The target is the CRISPR system precrRNA processing endoribonuclease RAMP protein Cas6 from Campylobacter, possibly a single domain of it.

Target sequence: MINMRFCKISVLFKSKNKPPYFIGSQLRGALGYALKDVACIDKSKICQNCEFYNNCVYYRAFEEKNSYHKYRLDFELNKPYYDFNLYVFDDECEYVFDYISAIHKMLTEFGVGENREIINDFSIYVNDEKIYQNNHFYQLENYIDNINLNTFSKNIELILLTPLRIKKNNVFIRDMNIELLDIINSIQKRYSFIYNQTNFKINLEGKIVSKNLSYQELNRKSNRQNTKMQLGGLIGTIKIQDLNHQTYKLLKIGEYIGVGKQCVFGLGKIIIKEENE

Starting minibinder: SEEMIREAGEIVARLEDYVRNPGRPIEELERLKERLKELAMKYAIPFYRVNNLKNAAKVLIEAAREGDRARMERIARAIRAVYEELKEAYRRAL

Modelled complex:
Amino acid sequence: MINMRFCKISVLFKSKNKPPYFIGSQLRGALGYALKDVACIDKSKICQNCEFYNNCVYYRAFEEKNSYHKYRLDFELNKPYYDFNLYVFDDECEYVFDYISAIHKMLTEFGVGENREIINDFSIYVNDEKIYQNNHFYQLENYIDNINLNTFSKNIELILLTPLRIKKNNVFIRDMNIELLDIINSIQKRYSFIYNQTNFKINLEGKIVSKNLSYQELNRKSNRQNTKMQLGGLIGTIKIQDLNHQTYKLLKIGEYIGVGKQCVFGLGKIIIKEENE
Amino acid sequence: SEEMIREAGEIVARLEDYVRNPGRPIEELERLKERLKELAMKYAIPFYRVNNLKNAAKVLIEAAREGDRARMERIARAIRAVYEELKEAYRRAL
Repeated sequence: MINMRFCKISVLFKSKNKPPYFIGSQLRGALGYALKDVACIDKSKICQNCEFYNNCVYYRAFEEKNSYHKYRLDFELNKPYYDFNLYVFDDECEYVFDYISAIHKMLTEFGVGENREIINDFSIYVNDEKIYQNNHFYQLENYIDNINLNTFSKNIELILLTPLRIKKNNVFIRDMNIELLDIINSIQKRYSFIYNQTNFKINLEGKIVSKNLSYQELNRKSNRQNTKMQLGGLIGTIKIQDLNHQTYKLLKIGEYIGVGKQCVFGLGKIIIKEENE
Repeated sequence: SEEMIREAGEIVARLEDYVRNPGRPIEELERLKERLKELAMKYAIPFYRVNNLKNAAKVLIEAAREGDRARMERIARAIRAVYEELKEAYRRAL
């Protein structure tokens, strides 16, 4: 099995302003402006004729028209804080310092939230090792980790913590229509893109035995494109029994890479909980 | 620090020398890129232009592998410009 490399960048700070219910649009928008500023070598900031656009982290993350990206935001809904993770996967890990520099500039120069609050008291971690706090810089030499697939449970509770957006036959799946295969296929497609893998046969085993789901709509104006975005999907819990190892491993990969559409906004966050018995 | 500026300047000069005298092993460029990565691990948060140099060196390596000398020359000029911006950013922070 290949090494499934990732960097988890964790950012902790307190804002004097109450965060919105969903922070993903604000975070991704602010990240985009900051990343363009720190990554762009050409002062014109025009990507069309840039010598570097094919290898530019900003171009890959925000300008390329792909269904998938090798990063995602990770946070919880309806919290009194802006704490978040930024996951970076596979060969994109080679650009981790672009993302870290962008986050630093986002907080100290561009500001966060509706009021563009400048944040000077914050910390940044990479794979749980502190690399920055309040103008103190730490050198961290081990910034790449690998997805851990050494666990297994036949029976689980799958928690959908941010909206899960999966299309089937050009229609977003509702709670009554979601099947385990829909979730697993979405994870495989994301995995194949992120880690440059071809299709492989899935011997799916497992049954959804209960669902406690609701469809949640997250309507948010995009600051970068001045457009209204619709970020709706399923939230809640699904109990799954009789998983085999392959199916469980794919769900585990989904905990790291996210599931479904718009993971760059923090959607598709799942958590596996083992059942007591 | 002044060490950051001196080290980055030496690396940029050696990248430029490679472009003027191509045909040497690409491993020389890869070692210089690795030196820039080490500088970025120390300084990139306060001085992100150090990381720009590392990223540009990666693109220079790609141009060298393709044998595209005109592109190598354009990239080397951009690398020099980034280094001059790094020096200015450092001067302003003093």

All structures and outcomes here come from computational prediction, with nothing measured in an assay.

Problem: How does the starting design respond to I45P in helix 2 and Y48K in helix 3?

Solution: The pair is expected to hurt, so the starting design remains the current lead. Proline, which fits helices poorly, reaches the target's Phe97 and Phe137 but loses isoleucine's contacts with Ile100 and His104. Lysine forms a salt bridge with the target's Asp37, yet trades tyrosine's hydrogen bond to Lys105 for possible repulsion from Lys43 and Lys105.

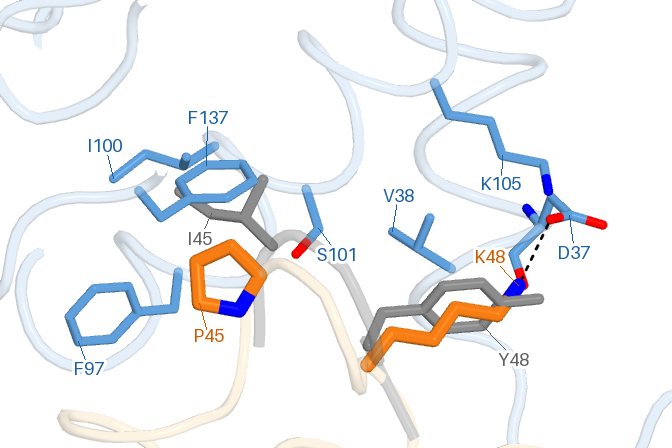
I45P and Y48K near the target's Asp37, Lys105 and Phe137, with old side chains gray, new ones orange and target residues blue. The close-ups each come from a single predicted structure, whose polar contacts are dashed; the text goes by what most predictions agree on, which may be fewer bonds.

Problem: What follows from Y48W and N51D in helix 3, with E85F in helix 4?

Solution: This candidate is predicted to be strongly deleterious. The binder's Asn51 hydrogen-bonds to the target's Asp98, whereas aspartate sets one negative charge beside another, a plausible cost. Tryptophan keeps the contact with the target's Val38 but loses the bond to Lys105. Neither side chain at binder position 85 makes steady contact.

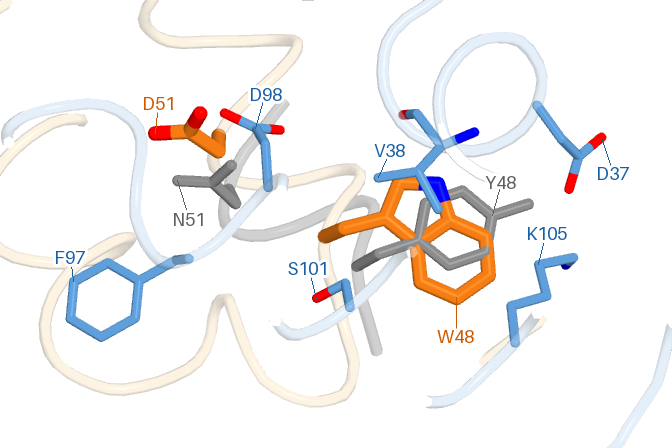
Y48W and N51D with the target's Val38, Asp98 and Lys105.

Problem: What do two aspartates do, I45D in helix 2 and A78D in helix 4?

Solution: They are expected to hurt. The binder's Asp45 only grazes the target's Phe137, giving up isoleucine's largely nonpolar packing. Its Asp78 still meets the target's Phe52 but brings a like charge near Asp42. Both sites seem ill suited to an acid.

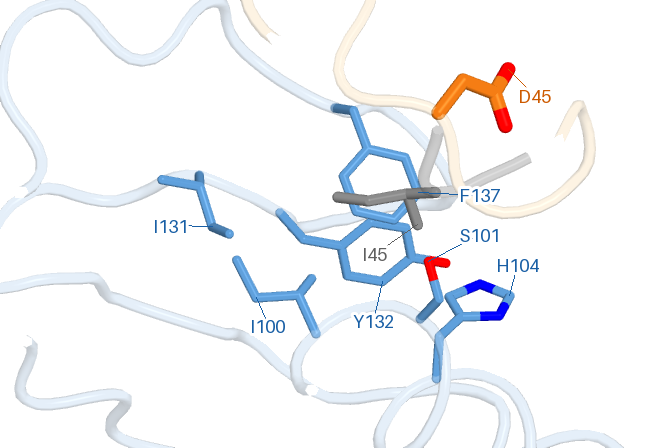
I45D beside the target's Ile100, His104 and Phe137.

Problem: How do M41Q and A44G, both in helix 2, fare?

Solution: They are predicted to be beneficial, and this candidate becomes the current lead. Glutamine keeps methionine's contact with the target's Phe97 and exchanges Glu141 for Tyr143. Glycine retains the backbone hydrogen bond to the target's Ser101 while vacating Phe97, which the binder's Ile45 now reaches. Removing a methyl group may let the helix settle differently, though neither substitution is tested alone.

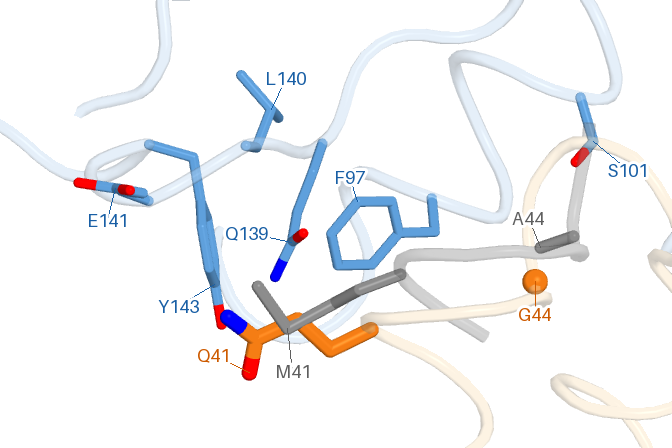
M41Q and A44G with the target's Phe97, Ser101 and Tyr143.

Problem: What happens with A40W in helix 2, plus Y48W and A56I in helix 3?

Solution: The combination is expected to hurt badly. The binder's Trp40 rests on the target's Phe97, which alanine hardly reached, and isoleucine at 56 shifts contact from the target's Phe52 to Ile41. Tryptophan at 48 again lacks the hydrogen bond to the target's Lys105, suggesting that tyrosine's hydroxyl is useful.

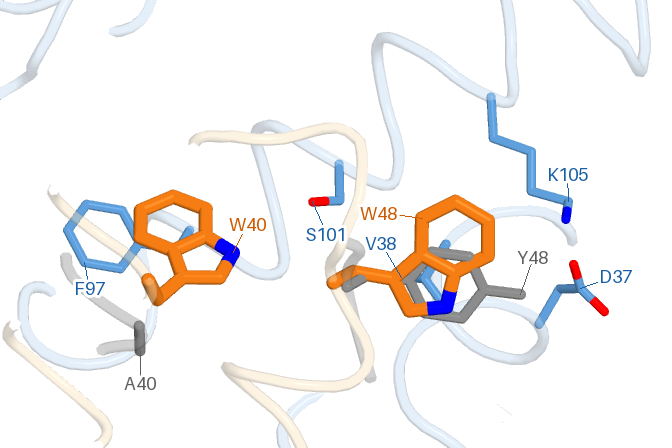
Y48W and A40W near the target's Val38, Phe97 and Lys105.

Problem: What comes of Q41F and I45A in helix 2?

Solution: These substitutions are expected to help, and both enter the current lead. Phenylalanine meets the same target rings as glutamine, Phe97 and Tyr143, and probably suits their aromatic faces better. Alanine gives up the target's Phe97 and Ile100 but keeps Phe137 and a backbone bond to Ser101. The binder's Asn51 and Lys54 also gain hydrogen bonds to the target backbone, hinting at a snugger fit.

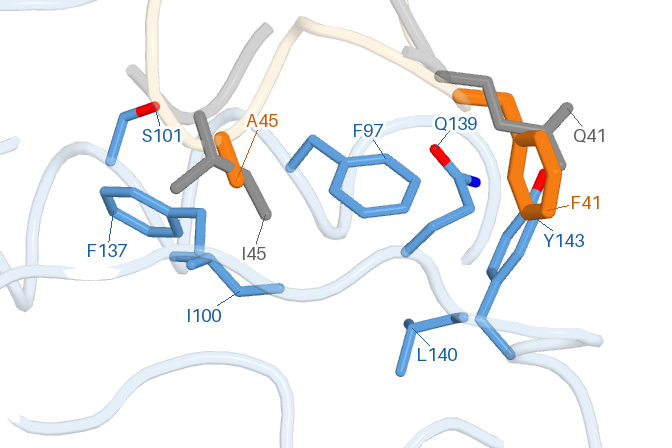
I45A and Q41F among the target's Phe97, Phe137 and Tyr143.

Problem: How does the current lead take N51Y in helix 3 with R74A in helix 4?

Solution: The change is predicted to be strongly deleterious. Tyrosine lies against the target's Phe97 and Ser101 but loses asparagine's hydrogen bond to the Phe97 backbone, while alanine removes a salt bridge to the target's Glu51. The binder also shifts position, perhaps to accommodate the ring.

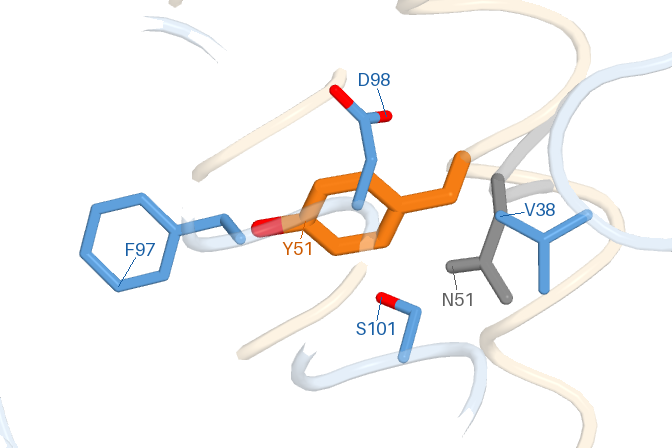
N51Y near the target's Phe97, Asp98 and Ser101, with the old binder laid onto the new pose.

Problem: What is the effect of N52V and V59F in helix 3, with R71K in helix 4?

Solution: They are expected to hurt considerably. Valine cannot reproduce asparagine's hydrogen bond to the backbone of the target's Val38, and lysine does not retain arginine's salt bridge to the target's Glu51. The binder's Phe59 spreads beyond the target's Phe52 to Ile41, Asn55 and Cys56, but the broader contact does not rescue the candidate.

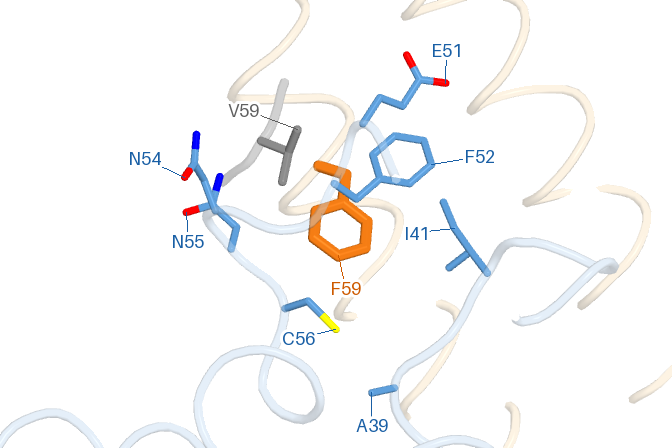
V59F beside the target's Ile41, Phe52, Asn55 and Cys56.

Problem: What about A45K in helix 2 and E85D in helix 4?

Solution: This pair is predicted to be highly deleterious. Lysine keeps alanine's contacts and adds hydrogen bonds to the target's Gln139 and Tyr143, while binder position 85 loses only a glancing contact with Lys43. These changes hardly explain the result, although the binder's Asn51 does lose its hold on the target's Phe97.

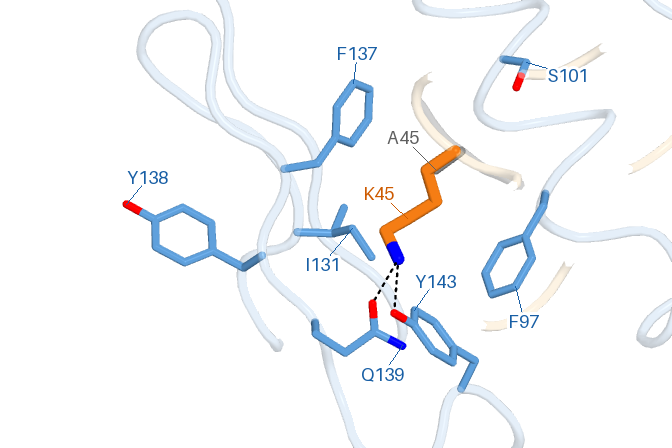
A45K with the target's Phe137, Gln139 and Tyr143.

Problem: How do P46E in helix 2 and N55R in helix 3 compare with the current lead?

Solution: They are predicted to be neutral and are not carried forward. Glutamate touches the target's Phe137 just as proline does. Arginine turns a hydrogen bond with the target's Asp98 into a salt bridge and reaches Ala39. Lost binder hydrogen bonds to the target's Ser101 and Tyr95 may offset those gains.

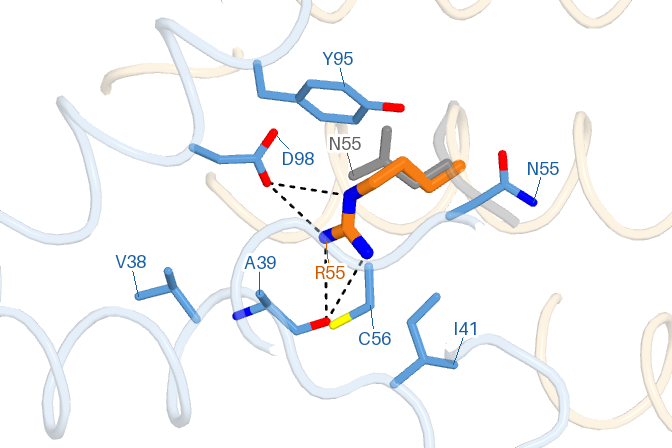
N55R near the target's Ala39, Tyr95 and Asp98.

Problem: What results from A78L and E85R, both in helix 4?

Solution: The candidate is expected to hurt substantially. Leucine extends past the target's Phe52 to Asp42, and arginine bonds to the backbone of Ile41. Meanwhile, the binder loses hydrogen bonds to the target's Ser101 and Phe97. Extra bulk on helix 4 may disturb how the other helices sit.

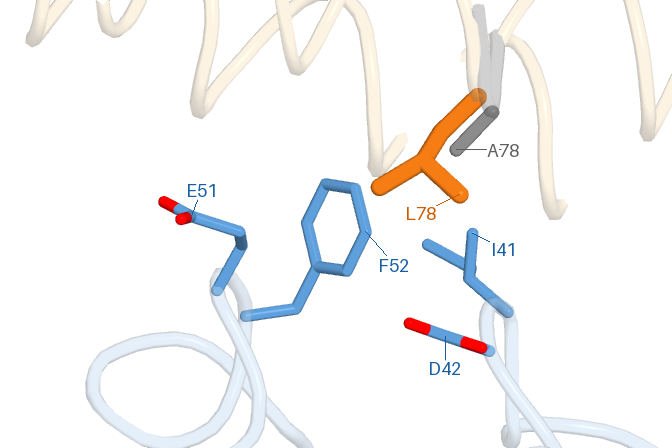
A78L beside the target's Asp42 and Phe52.

Problem: What do A40S, K42R and P46E do together in helix 2?

Solution: The trio is predicted to be beneficial and joins the current lead. Arginine lies against the target's Gln139, which lysine only brushes. Serine, like alanine, scarcely meets the target's Phe97, and glutamate stays on Phe137. The binder's Ala45 gains the target's Ile131, although the backbone bonds to Ser101 disappear. Since P46E also appears in a neutral candidate, the gain may owe more to its partners.

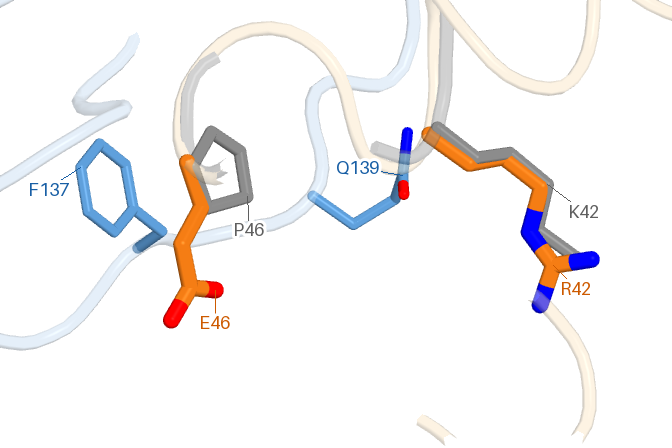
P46E and K42R with the target's Phe137 and Gln139.

Problem: What happens when E46P restores proline in helix 2, alongside A78W in helix 4?

Solution: This is expected to hurt severely. Proline keeps the contact with the target's Phe137, but the binder's Ala45 loses Ile131. Tryptophan reaches the target's Ile41, Asp42 and Lys43 as well as Phe52. Every larger residue tried at binder position 78 accompanies a setback, suggesting limited room.

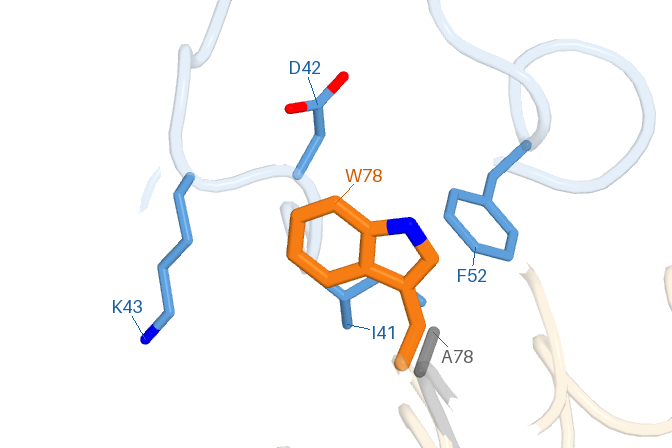
A78W against the target's Ile41, Asp42, Lys43 and Phe52.

Problem: How do A56I and K58E in helix 3 fare with R74E in helix 4?

Solution: They are predicted to be neutral, leaving the current lead unchanged. Isoleucine again exchanges the target's Phe52 for Ile41, and glutamate at 58 preserves lysine's hydrogen bond to Tyr95. The binder's Glu74 replaces a salt bridge to the target's Glu51 with a like charge, so that bridge appears dispensable here.

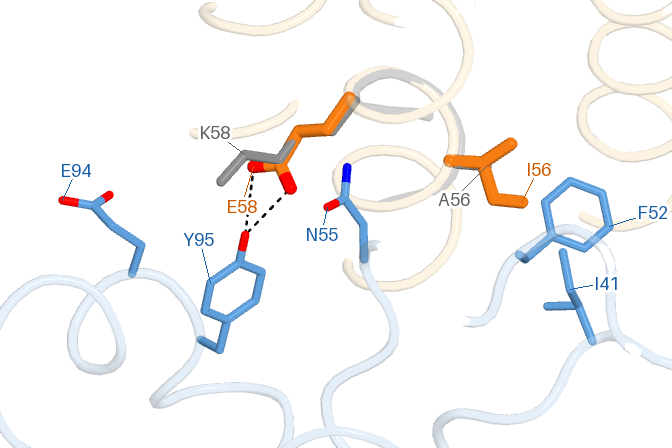
K58E and A56I near the target's Ile41, Phe52 and Tyr95.

Problem: What is the outcome of N51P in helix 3 with R74D in helix 4?

Solution: The pair is predicted to be markedly deleterious. Proline has no amide to bond with the target's Phe97 backbone, scarcely reaches Phe97 or Asp98, and may distort the helix. The binder's Phe41 also loses the target's Phe97 and Leu140. Aspartate faces the target's Glu51, but a similar charge reversal is tolerated in the previous candidate, making proline the likelier cause.

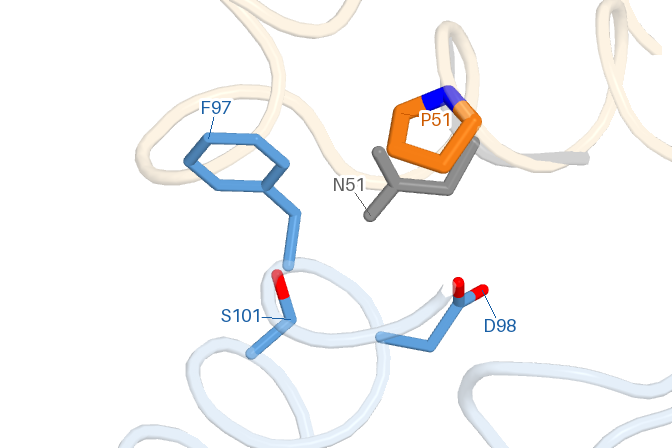
N51P beside the target's Phe97, Asp98 and Ser101.

Problem: What do F41H in helix 2 and R71Q in helix 4 bring?

Solution: Their effect is predicted to be neutral, and neither is kept. Histidine still presents a ring to the target's Phe97 and Tyr143, and hydrogen-bonds to the Leu140 backbone. Glutamine gives up arginine's salt bridge and hydrogen bond to the target's Glu51, a loss that is either minor or compensated.

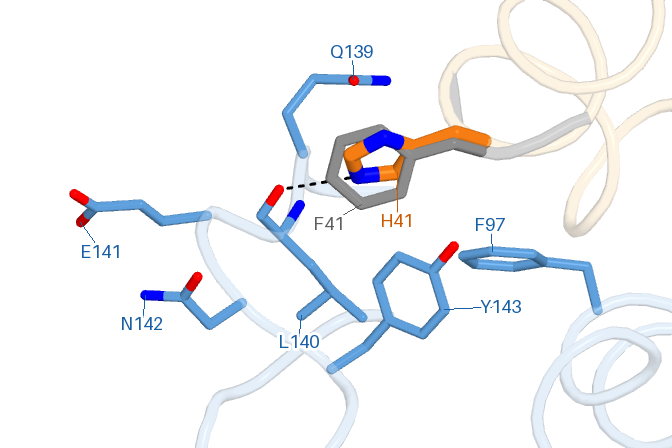
F41H among the target's Phe97, Leu140 and Tyr143.

Problem: How does the current lead respond to N51D and A56G in helix 3?

Solution: These substitutions are expected to hurt greatly. Aspartate loses the hydrogen bond to the target's Phe97 backbone and again puts negative charge beside Asp98. Glycine gives up alanine's packing against the target's Phe52 and may loosen the helix.

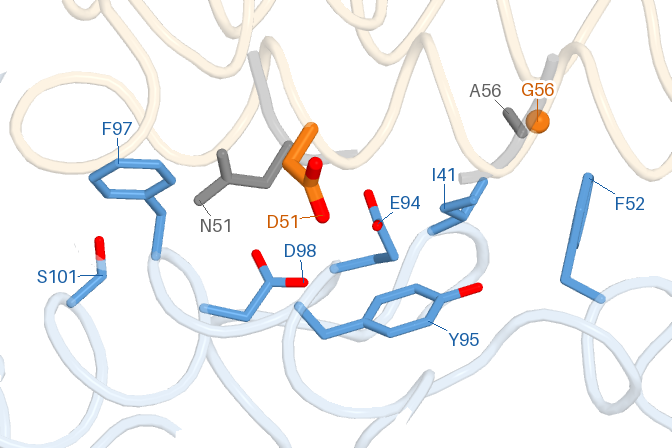
N51D and A56G with the target's Phe52, Phe97 and Asp98.

The best design overall carries A40S, M41F, K42R, A44G, I45A and P46E, all in helix 2. It is predicted to be far better than the start, with a confidently modelled interface.

Final sequence: SEEMIREAGEIVARLEDYVRNPGRPIEELERLKERLKELSFRYGAEFYRVNNLKNAAKVLIEAAREGDRARMERIARAIRAVYEELKEAYRRAL

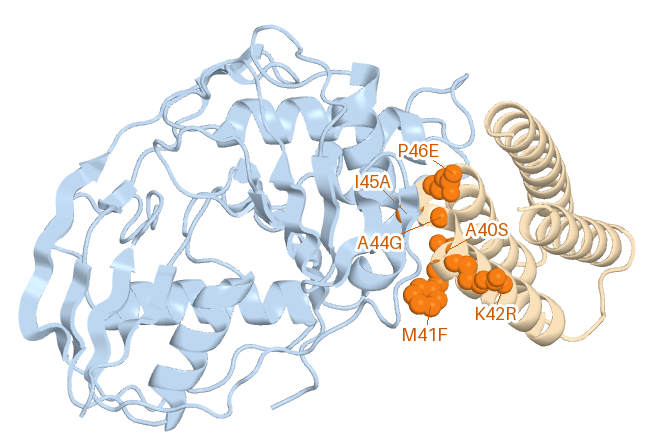
The final complex, with the target pale blue, the binder pale orange and side chains that differ from the start as orange spheres.

Because substitutions always come in groups, preferences at single positions are inferences. In binder helix 2, the predictions favor a ring at 41 against the target's Phe97 and Tyr143, small residues at 44 and 45, and arginine at 42 beside Gln139. The binder's Ala45 and Glu46 cover the target's Phe137.

In helix 3, they favor keeping Asn51, whose neutral amide bonds to the target's Phe97 backbone beside Asp98; every candidate replacing it fares far worse. They also favor the binder's Tyr48, bonded to the target's Lys105, and Asn52, bonded to the Val38 backbone. Binder position 55 accepts asparagine or arginine facing the target's Asp98.

Around the target's Phe52, the predictions favor compact nonpolar binder residues such as Val59, Ile75 and Ala78, while the individual salt bridges from Arg71 and Arg74 to the target's Glu51 look replaceable. They disfavor acids near the target's Asp98 or Asp42, proline or charge at binder position 45, tryptophan at 48, and added bulk at 78, even when it makes more contact.